# Substitutions in a minibinder against an archaeal DUF5678 protein

The target was a DUF5678 domain-containing protein from Archaea.

Target sequence: MNLQEEIAKSEEAYQENKENLEREYLGKIVAFCEKELVAIGDTIDQTLKAAEKKYPEKTFYFRRIGKNPTCGYIL

Starting binder: MSEKELIEEGFLVLKELFGDKDIELVAAKLIGENLVKQKLIVKKDGETSEKNFLMKRKEEDESKKEYEWEIFANKNFKF

The predicted pose of the binder on its target:
Amino acid sequence: MNLQEEIAKSEEAYQENKENLEREYLGKIVAFCEKELVAIGDTIDQTLKAAEKKYPEKTFYFRRIGKNPTCGYIL
Amino acid sequence: MSEKELIEEGFLVLKELFGDKDIELVAAKLIGENLVKQKLIVKKDGETSEKNFLMKRKEEDESKKEYEWEIFANKNFKF
């Protein structure tokens, strides 16, 4: 599969669900595989492990859910 | 933004997302505009593993100094 297409599908899935995720999972890290939300966790390590258990060889897209899209640090 | 600064910012994001101090940046390189590969050593409970992340920095608002990072992982990513 084309990596760019996988990325685009996951970005689209995130944007389509952004408001619901912000309501329910504020502060959590989510992982998407294509258009499927496959894991939710408190750290990227926890979330990646859960995602890999479900789909061992797929590409995962990660976001931390928050009102501010930054990762919680000041540049 | 220099390659060094971009790599450093990306690593700090990963440190926050891992929630501990048991990760080390082993290698990193700029592979596109604001697109960085980072190879980490993750140490947890006496075990060591290597993780490869593809990270893209997206500029949200320069005047507010707010940036967003997209992070991707695949077990088969090669550095």
């Amino acid at each position: 599969m084309n990596l760019q297409e996988e990325i685009a599908k996951s970005e689209e899935a995130y944007q389509e669900n952004k408001e619901n995720l912000e309501r329910e999972y504020l502060g959590k890290i989510v992982a998407f595989c294509e258009k499927e939300l496959v894991a939710i966790g408190d750290t990227i390590d926890q979330t990646l492990k859960a995602a890999e258990k479900k789909y061992p060889e797929k590409t995962f897209y990660f976001r931390r859910i928050g009102k501010n899209p930054t990762c919680g640090y000041i540049l | 933004m220099s390659e060094k600064e971009l790599i450093e910012e990306g690593f700090l994001v990963l440190k926050e997302l891992f929630g501990d101090k048991d990760i080390e940046l082993v290698a990193a390189k700029l592979i596109g505009e604001n697109l960085v590969k980072q190879k980490l050593i993750v140490k947890k409970d006496g075990e060591t593993s290597e993780k490869n992340f593809l990270m893209k920095r997206k500029e949200e608002d320069e005047s507010k100094k707010e940036y967003e990072w997209e992070i991707f992982a695949n077990k088969n990513f090669k550095f």

All structures and effects on binding were computed, not measured.

## 1. Phe72 to Ile and Ala73 to Leu

Once Phe72 to Ile and Ala73 to Leu were introduced into the binder's fourth strand, the predicted interaction weakened, and the starting design was kept. Position 72 still touched target Ile7 but lost Tyr61, while position 73 kept target Leu48 but lost Phe62. The binder also shifted, suggesting that the branched side chains fitted less well.

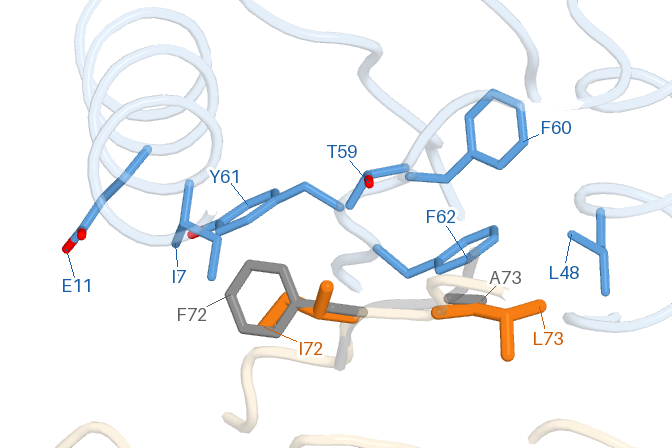
Phe72 to Ile and Ala73 to Leu near target Ile7, Leu48 and Tyr61, with old side chains gray, new ones orange and target residues blue. Here and below, any dashes link polar atoms that lie close in one sampled model; the text goes by what most predictions agree on, which may be fewer bonds.

## 2. Lys51 to Glu

No appreciable effect on affinity was expected from Lys51 to Glu, which was not retained. This third-strand residue stopped packing against target Leu48 and placed a negative charge near target Asp45. Both changes were apparently tolerated.

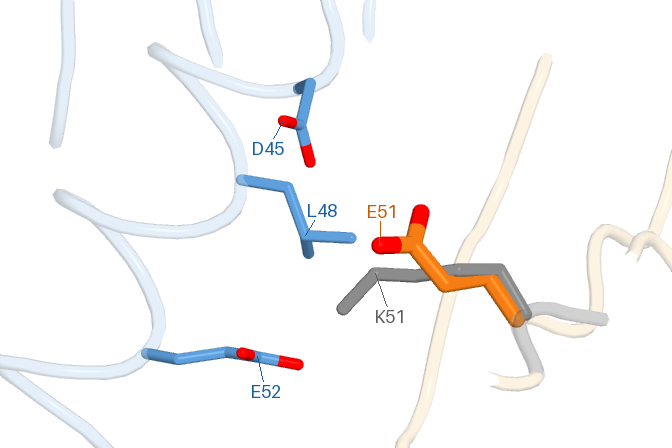
Lys51 to Glu with target Asp45, Leu48 and Glu52.

## 3. Phe18 to Tyr and Leu35 to Phe

The variant with Phe18 to Tyr and Leu35 to Phe showed a predicted gain in affinity and became the best design so far. In the binder's helix, Tyr18 lay against target Ile44 and Asp45, as Phe had. Position 35, in the second strand, had no consistent target contact before or after. Binder Lys56 gained a salt bridge to target Glu11, which may have helped, but neither substitution could be credited alone.

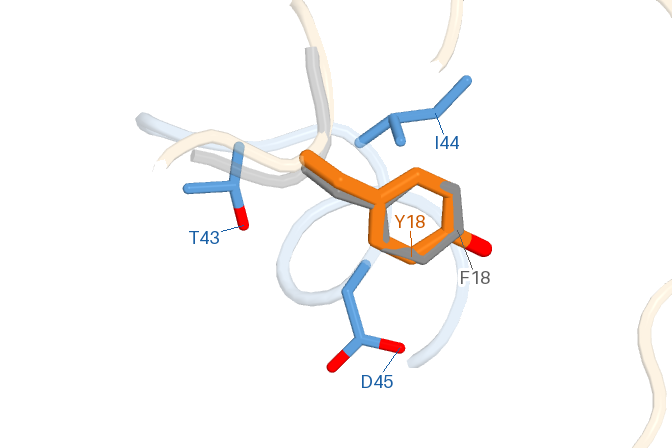
Phe18 to Tyr with target Thr43, Ile44 and Asp45.

## 4. Leu12 to Met and Lys21 to Asp

Leu12 to Met and Lys21 to Asp probably left the modelled binder holding the target about as tightly, and neither was kept. Helix position 12 made no lasting target contact in either form. Loop position 21 traded a salt bridge with target Asp45 for a like-charge pairing, so that bridge appeared dispensable.

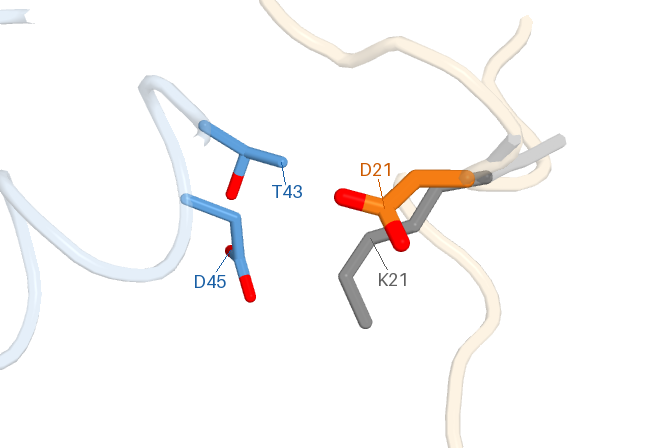
Lys21 to Asp with target Thr43 and Asp45.

## 5. Lys15 to Arg

With Lys15 to Arg in place, the predicted interaction persisted essentially unaltered, and Lys was kept. The exchange preserved the charge at a helix position where neither side chain regularly reached the target.

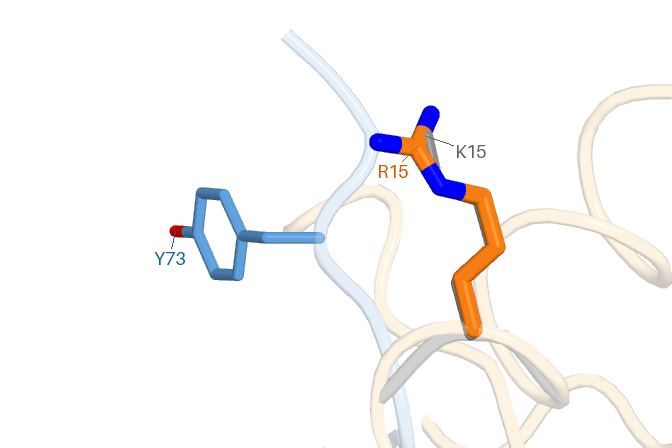
Lys15 to Arg with target Tyr73.

## 6. Lys75 to His

The computed effect of Lys75 to His on affinity was strongly detrimental, and it was discarded. In the loop after the fourth strand, Lys75 had only grazed target Glu52, Pro56 and Glu57, and His grazed the first two. Removing a positive charge from this acidic patch may have mattered. Binder Asn76 also lost its hydrogen bond to target Glu57.

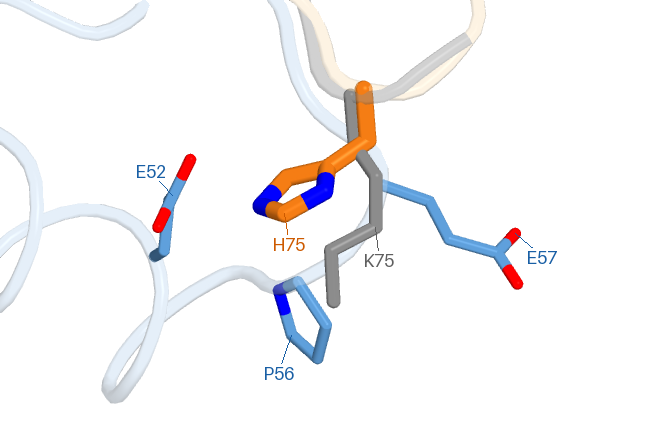
Lys75 to His with target Glu52, Pro56 and Glu57.

## 7. Lys44 to Leu and Glu68 to Lys

Combining Lys44 to Leu with Glu68 to Lys gave a predicted loss in affinity, and the pair was dropped. In the second strand, a salt bridge to target Asp45 gave way to simple packing. In the fourth, a salt bridge to target Arg63 became a meeting of positive charges. That reversal was a plausible cause, although it was not tested separately.

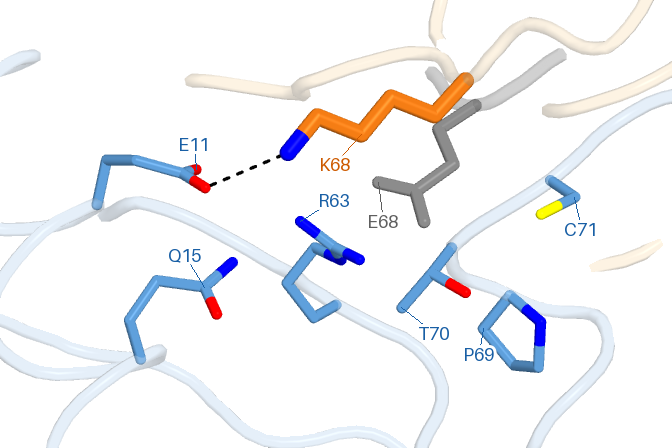
Glu68 to Lys with target Arg63, Pro69 and nearby residues.

## 8. Val13 to Ile

Val13 to Ile was predicted to leave binding about as tight, and was not carried forward. Val13 had no persistent target contact in the best design so far. The longer Ile reached from the helix to target Pro69, but this apparently added little.

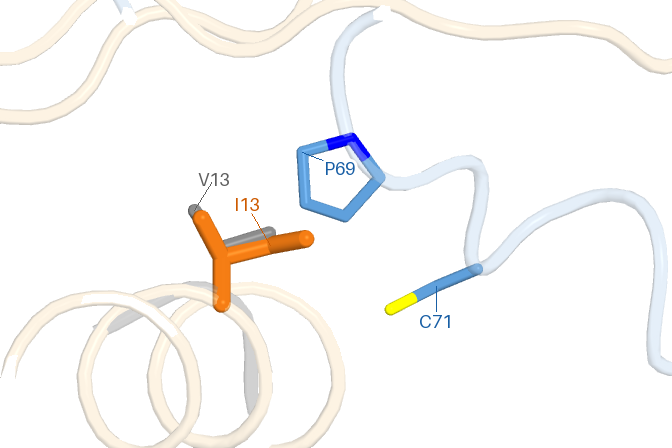
Val13 to Ile with target Pro69 and Cys71.

## 9. Leu17 to Met

Once Leu17 to Met was introduced, the modelled interaction strengthened, making this the best design so far. The helix residue kept its packing against target Ile29 and Ile44 and its backbone hydrogen bond to the latter, but no longer touched target Arg64. Binder Glu70 gained packing against target Arg63. Flexible Met may have fitted the hydrophobic patch more easily, though the contacts did not clearly explain the gain.

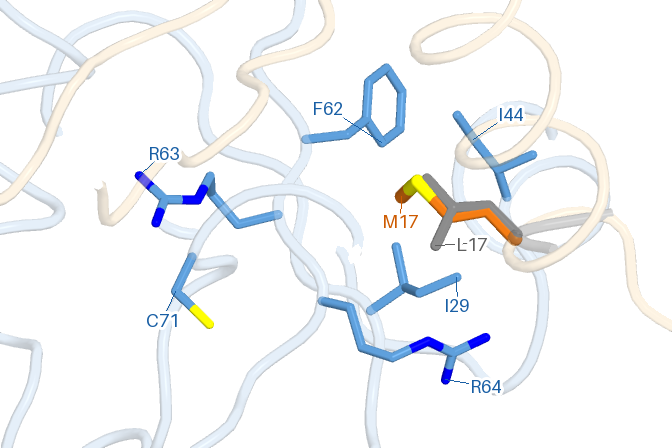
Leu17 to Met with target Ile29, Ile44 and Arg64.

## 10. Lys75 to Pro

The expected effect of Lys75 to Pro on affinity was detrimental, so Lys stayed. Pro rested against target Glu57, replacing glancing contacts with target Glu52, Pro56 and Glu57. Like His, it removed a positive charge near two acidic side chains, which could account for both outcomes.

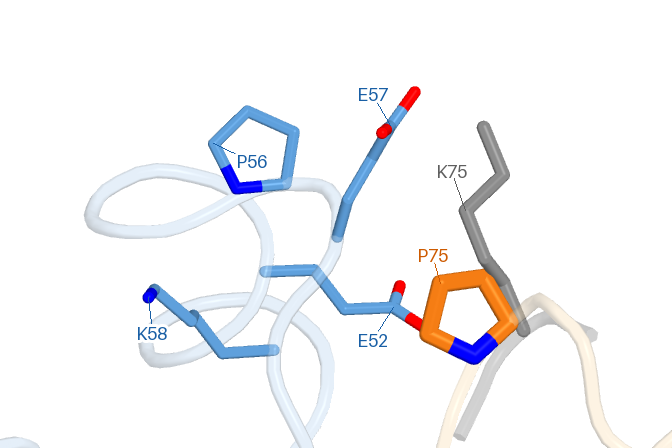
Lys75 to Pro with target Glu52, Pro56 and Glu57.

## 11. Trp69 to Phe and Ala73 to Gln

The variant with Trp69 to Phe and Ala73 to Gln showed a large predicted loss in affinity and was rejected. In the fourth strand, position 69 lost a marginal contact with target Arg63. Gln73 kept the backbone hydrogen bond to target Phe60 and reached target Leu48, while binder Phe77 lost contact with target Leu3. A longer, polar side chain may have suited this hydrophobic site poorly, but the two effects could not be separated.

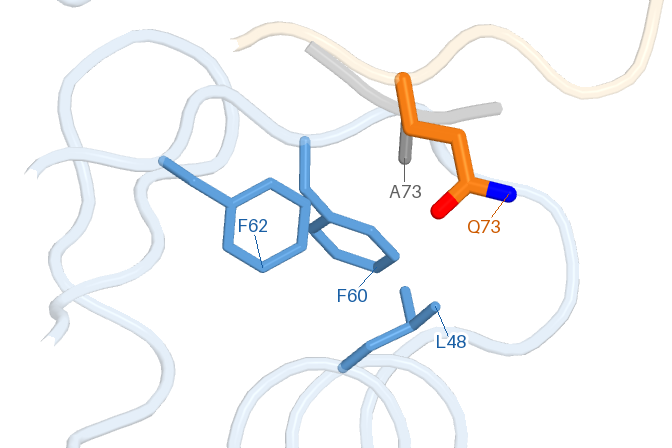
Ala73 to Gln with target Leu48, Phe60 and Phe62.

## 12. Trp69 to Phe and Glu70 to Asp

Trp69 to Phe with Glu70 to Asp was predicted to leave the binder holding the target far less tightly, and both were discarded. The shorter Asp70 kept the hydrogen bond and packing with target Tyr61 and the salt bridge to target Arg63, but stopped packing against target Glu11 and Arg63. Phe69 again lacked consistent target contact. Its presence in both this trial and the previous one suggested that Trp might support the binder's own fold.

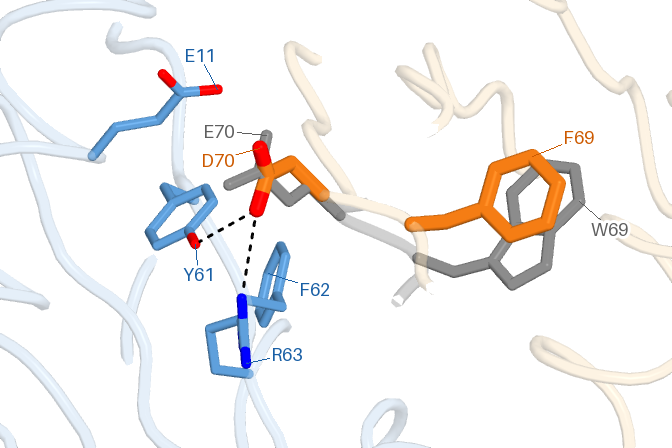
Trp69 to Phe and Glu70 to Asp with target Glu11, Tyr61 and Arg63.

## 13. Asn74 to Ser

When Asn74 to Ser was introduced, the computed interaction weakened, and Asn was retained. This loop residue still touched target Thr59 but no longer hydrogen-bonded to it, perhaps because Ser was too short. Binder Asn76 also lost its hydrogen bond to target Glu57.

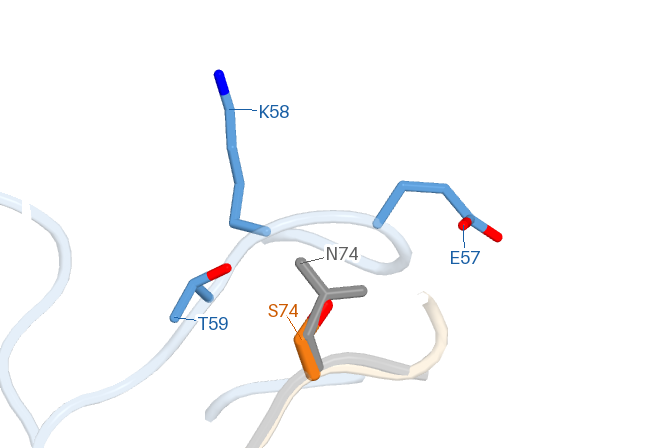
Asn74 to Ser with target Glu57, Lys58 and Thr59.

## 14. Phe72 to Tyr

The predicted effect of Phe72 to Tyr on affinity was unfavorable, and it was not adopted. The ring stayed against target Ile7 and Tyr61, and a hydrogen bond formed to target Glu11. The contacts did not explain the loss, although shielding the added hydroxyl from water may have cost more than the bond returned.

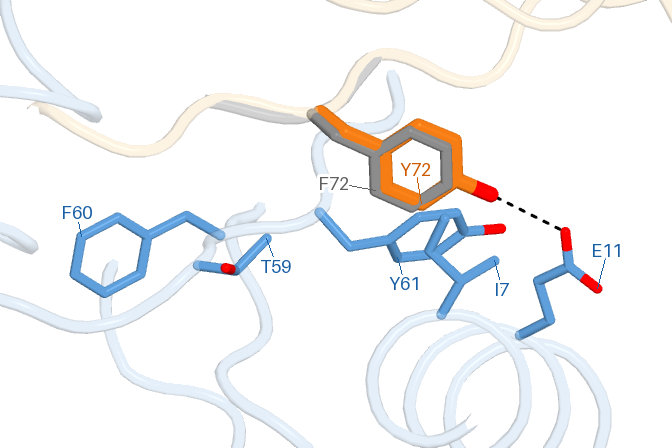
Phe72 to Tyr with target Ile7, Glu11 and Tyr61.

## 15. Lys65 to Arg and Lys75 to Pro

Pairing Lys65 to Arg with Lys75 to Pro gave a large computed loss in affinity, and neither was kept. Pro75 again lay against target Glu57. Arg65, in the fourth strand, brushed target Cys71, where Lys had no regular contact. The decline exceeded that with Pro75 alone, suggesting an added cost from Arg65 that its slight contact did not explain.

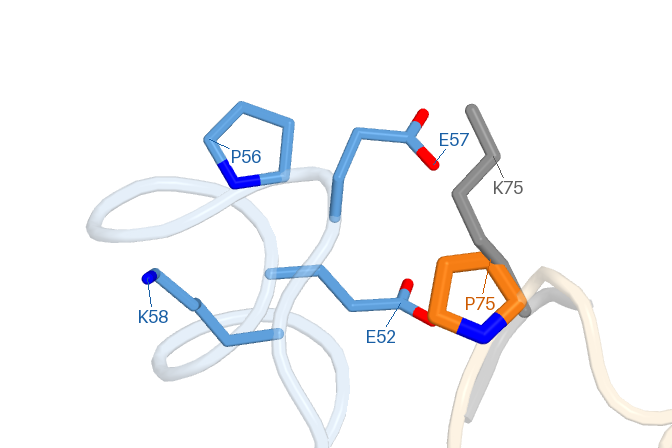
Lys75 to Pro with target Glu52, Pro56, Glu57 and Lys58.

## 16. Glu8 to Arg and Ala73 to Gln

Glu8 to Arg and Ala73 to Gln left the modelled binder holding the target much less tightly, and were dropped. Helix position 8 had no sustained target contact in either form. Gln73 again reached target Leu48, and binder Phe77 again lost target Leu3. The repetition pointed to Gln73, although it was never tested alone.

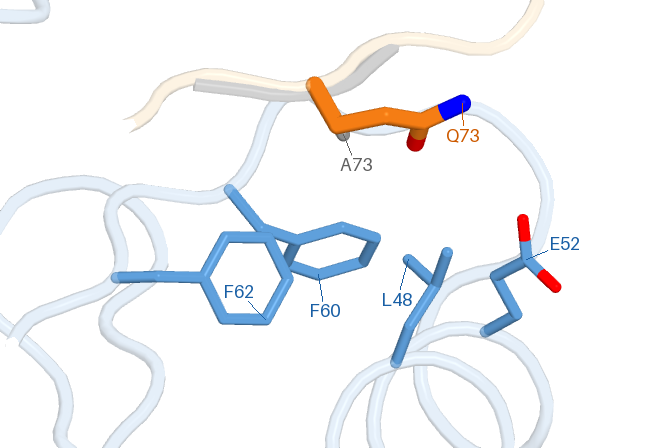
Ala73 to Gln with target Leu48, Phe60 and Phe62.

## The best design and what the predictions favored

The best design came from trial 9 and carried Leu17 to Met, Phe18 to Tyr and Leu35 to Phe. Its interface was confidently modelled, and its predicted binding was far better than that of the starting design.

Final binder: MSEKELIEEGFLVLKEMYGDKDIELVAAKLIGENFVKQKLIVKKDGETSEKNFLMKRKEEDESKKEYEWEIFANKNFKF

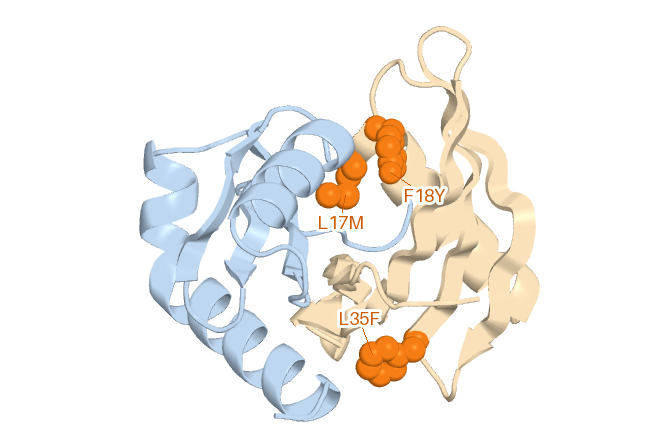
The final complex, with the target pale blue, the binder pale orange and side chains differing from the start as orange spheres.

The predictions favored a binder strand paired with the target's, through backbone hydrogen bonds from binder Ile71 to target Phe62 and from binder Ala73 to target Phe60. Along it, they favored Phe72 against target Ile7 and Tyr61, a small residue at 73, and acidic Glu68 and Glu70 facing target Arg63. In the following binder loop, they preferred Asn74 for hydrogen bonding to target Thr59, and positively charged Lys75 near target Glu52 and Glu57.

Target Ile44 anchored a hydrophobic cluster of binder Met17, Tyr18, Phe53 and Ile71, with Met preferred to Leu at 17. Binder positions 12, 13, 15, 21 and 51 tolerated the substitutions tried.

The predictions argued against Tyr at binder position 72, Ser at 74, and His or Pro at 75. On the less certain evidence of paired substitutions, they also disfavored Arg at 65, a positive charge at 68, loss of Trp69, a shorter acid at 70, Ile at 72 and larger side chains at 73.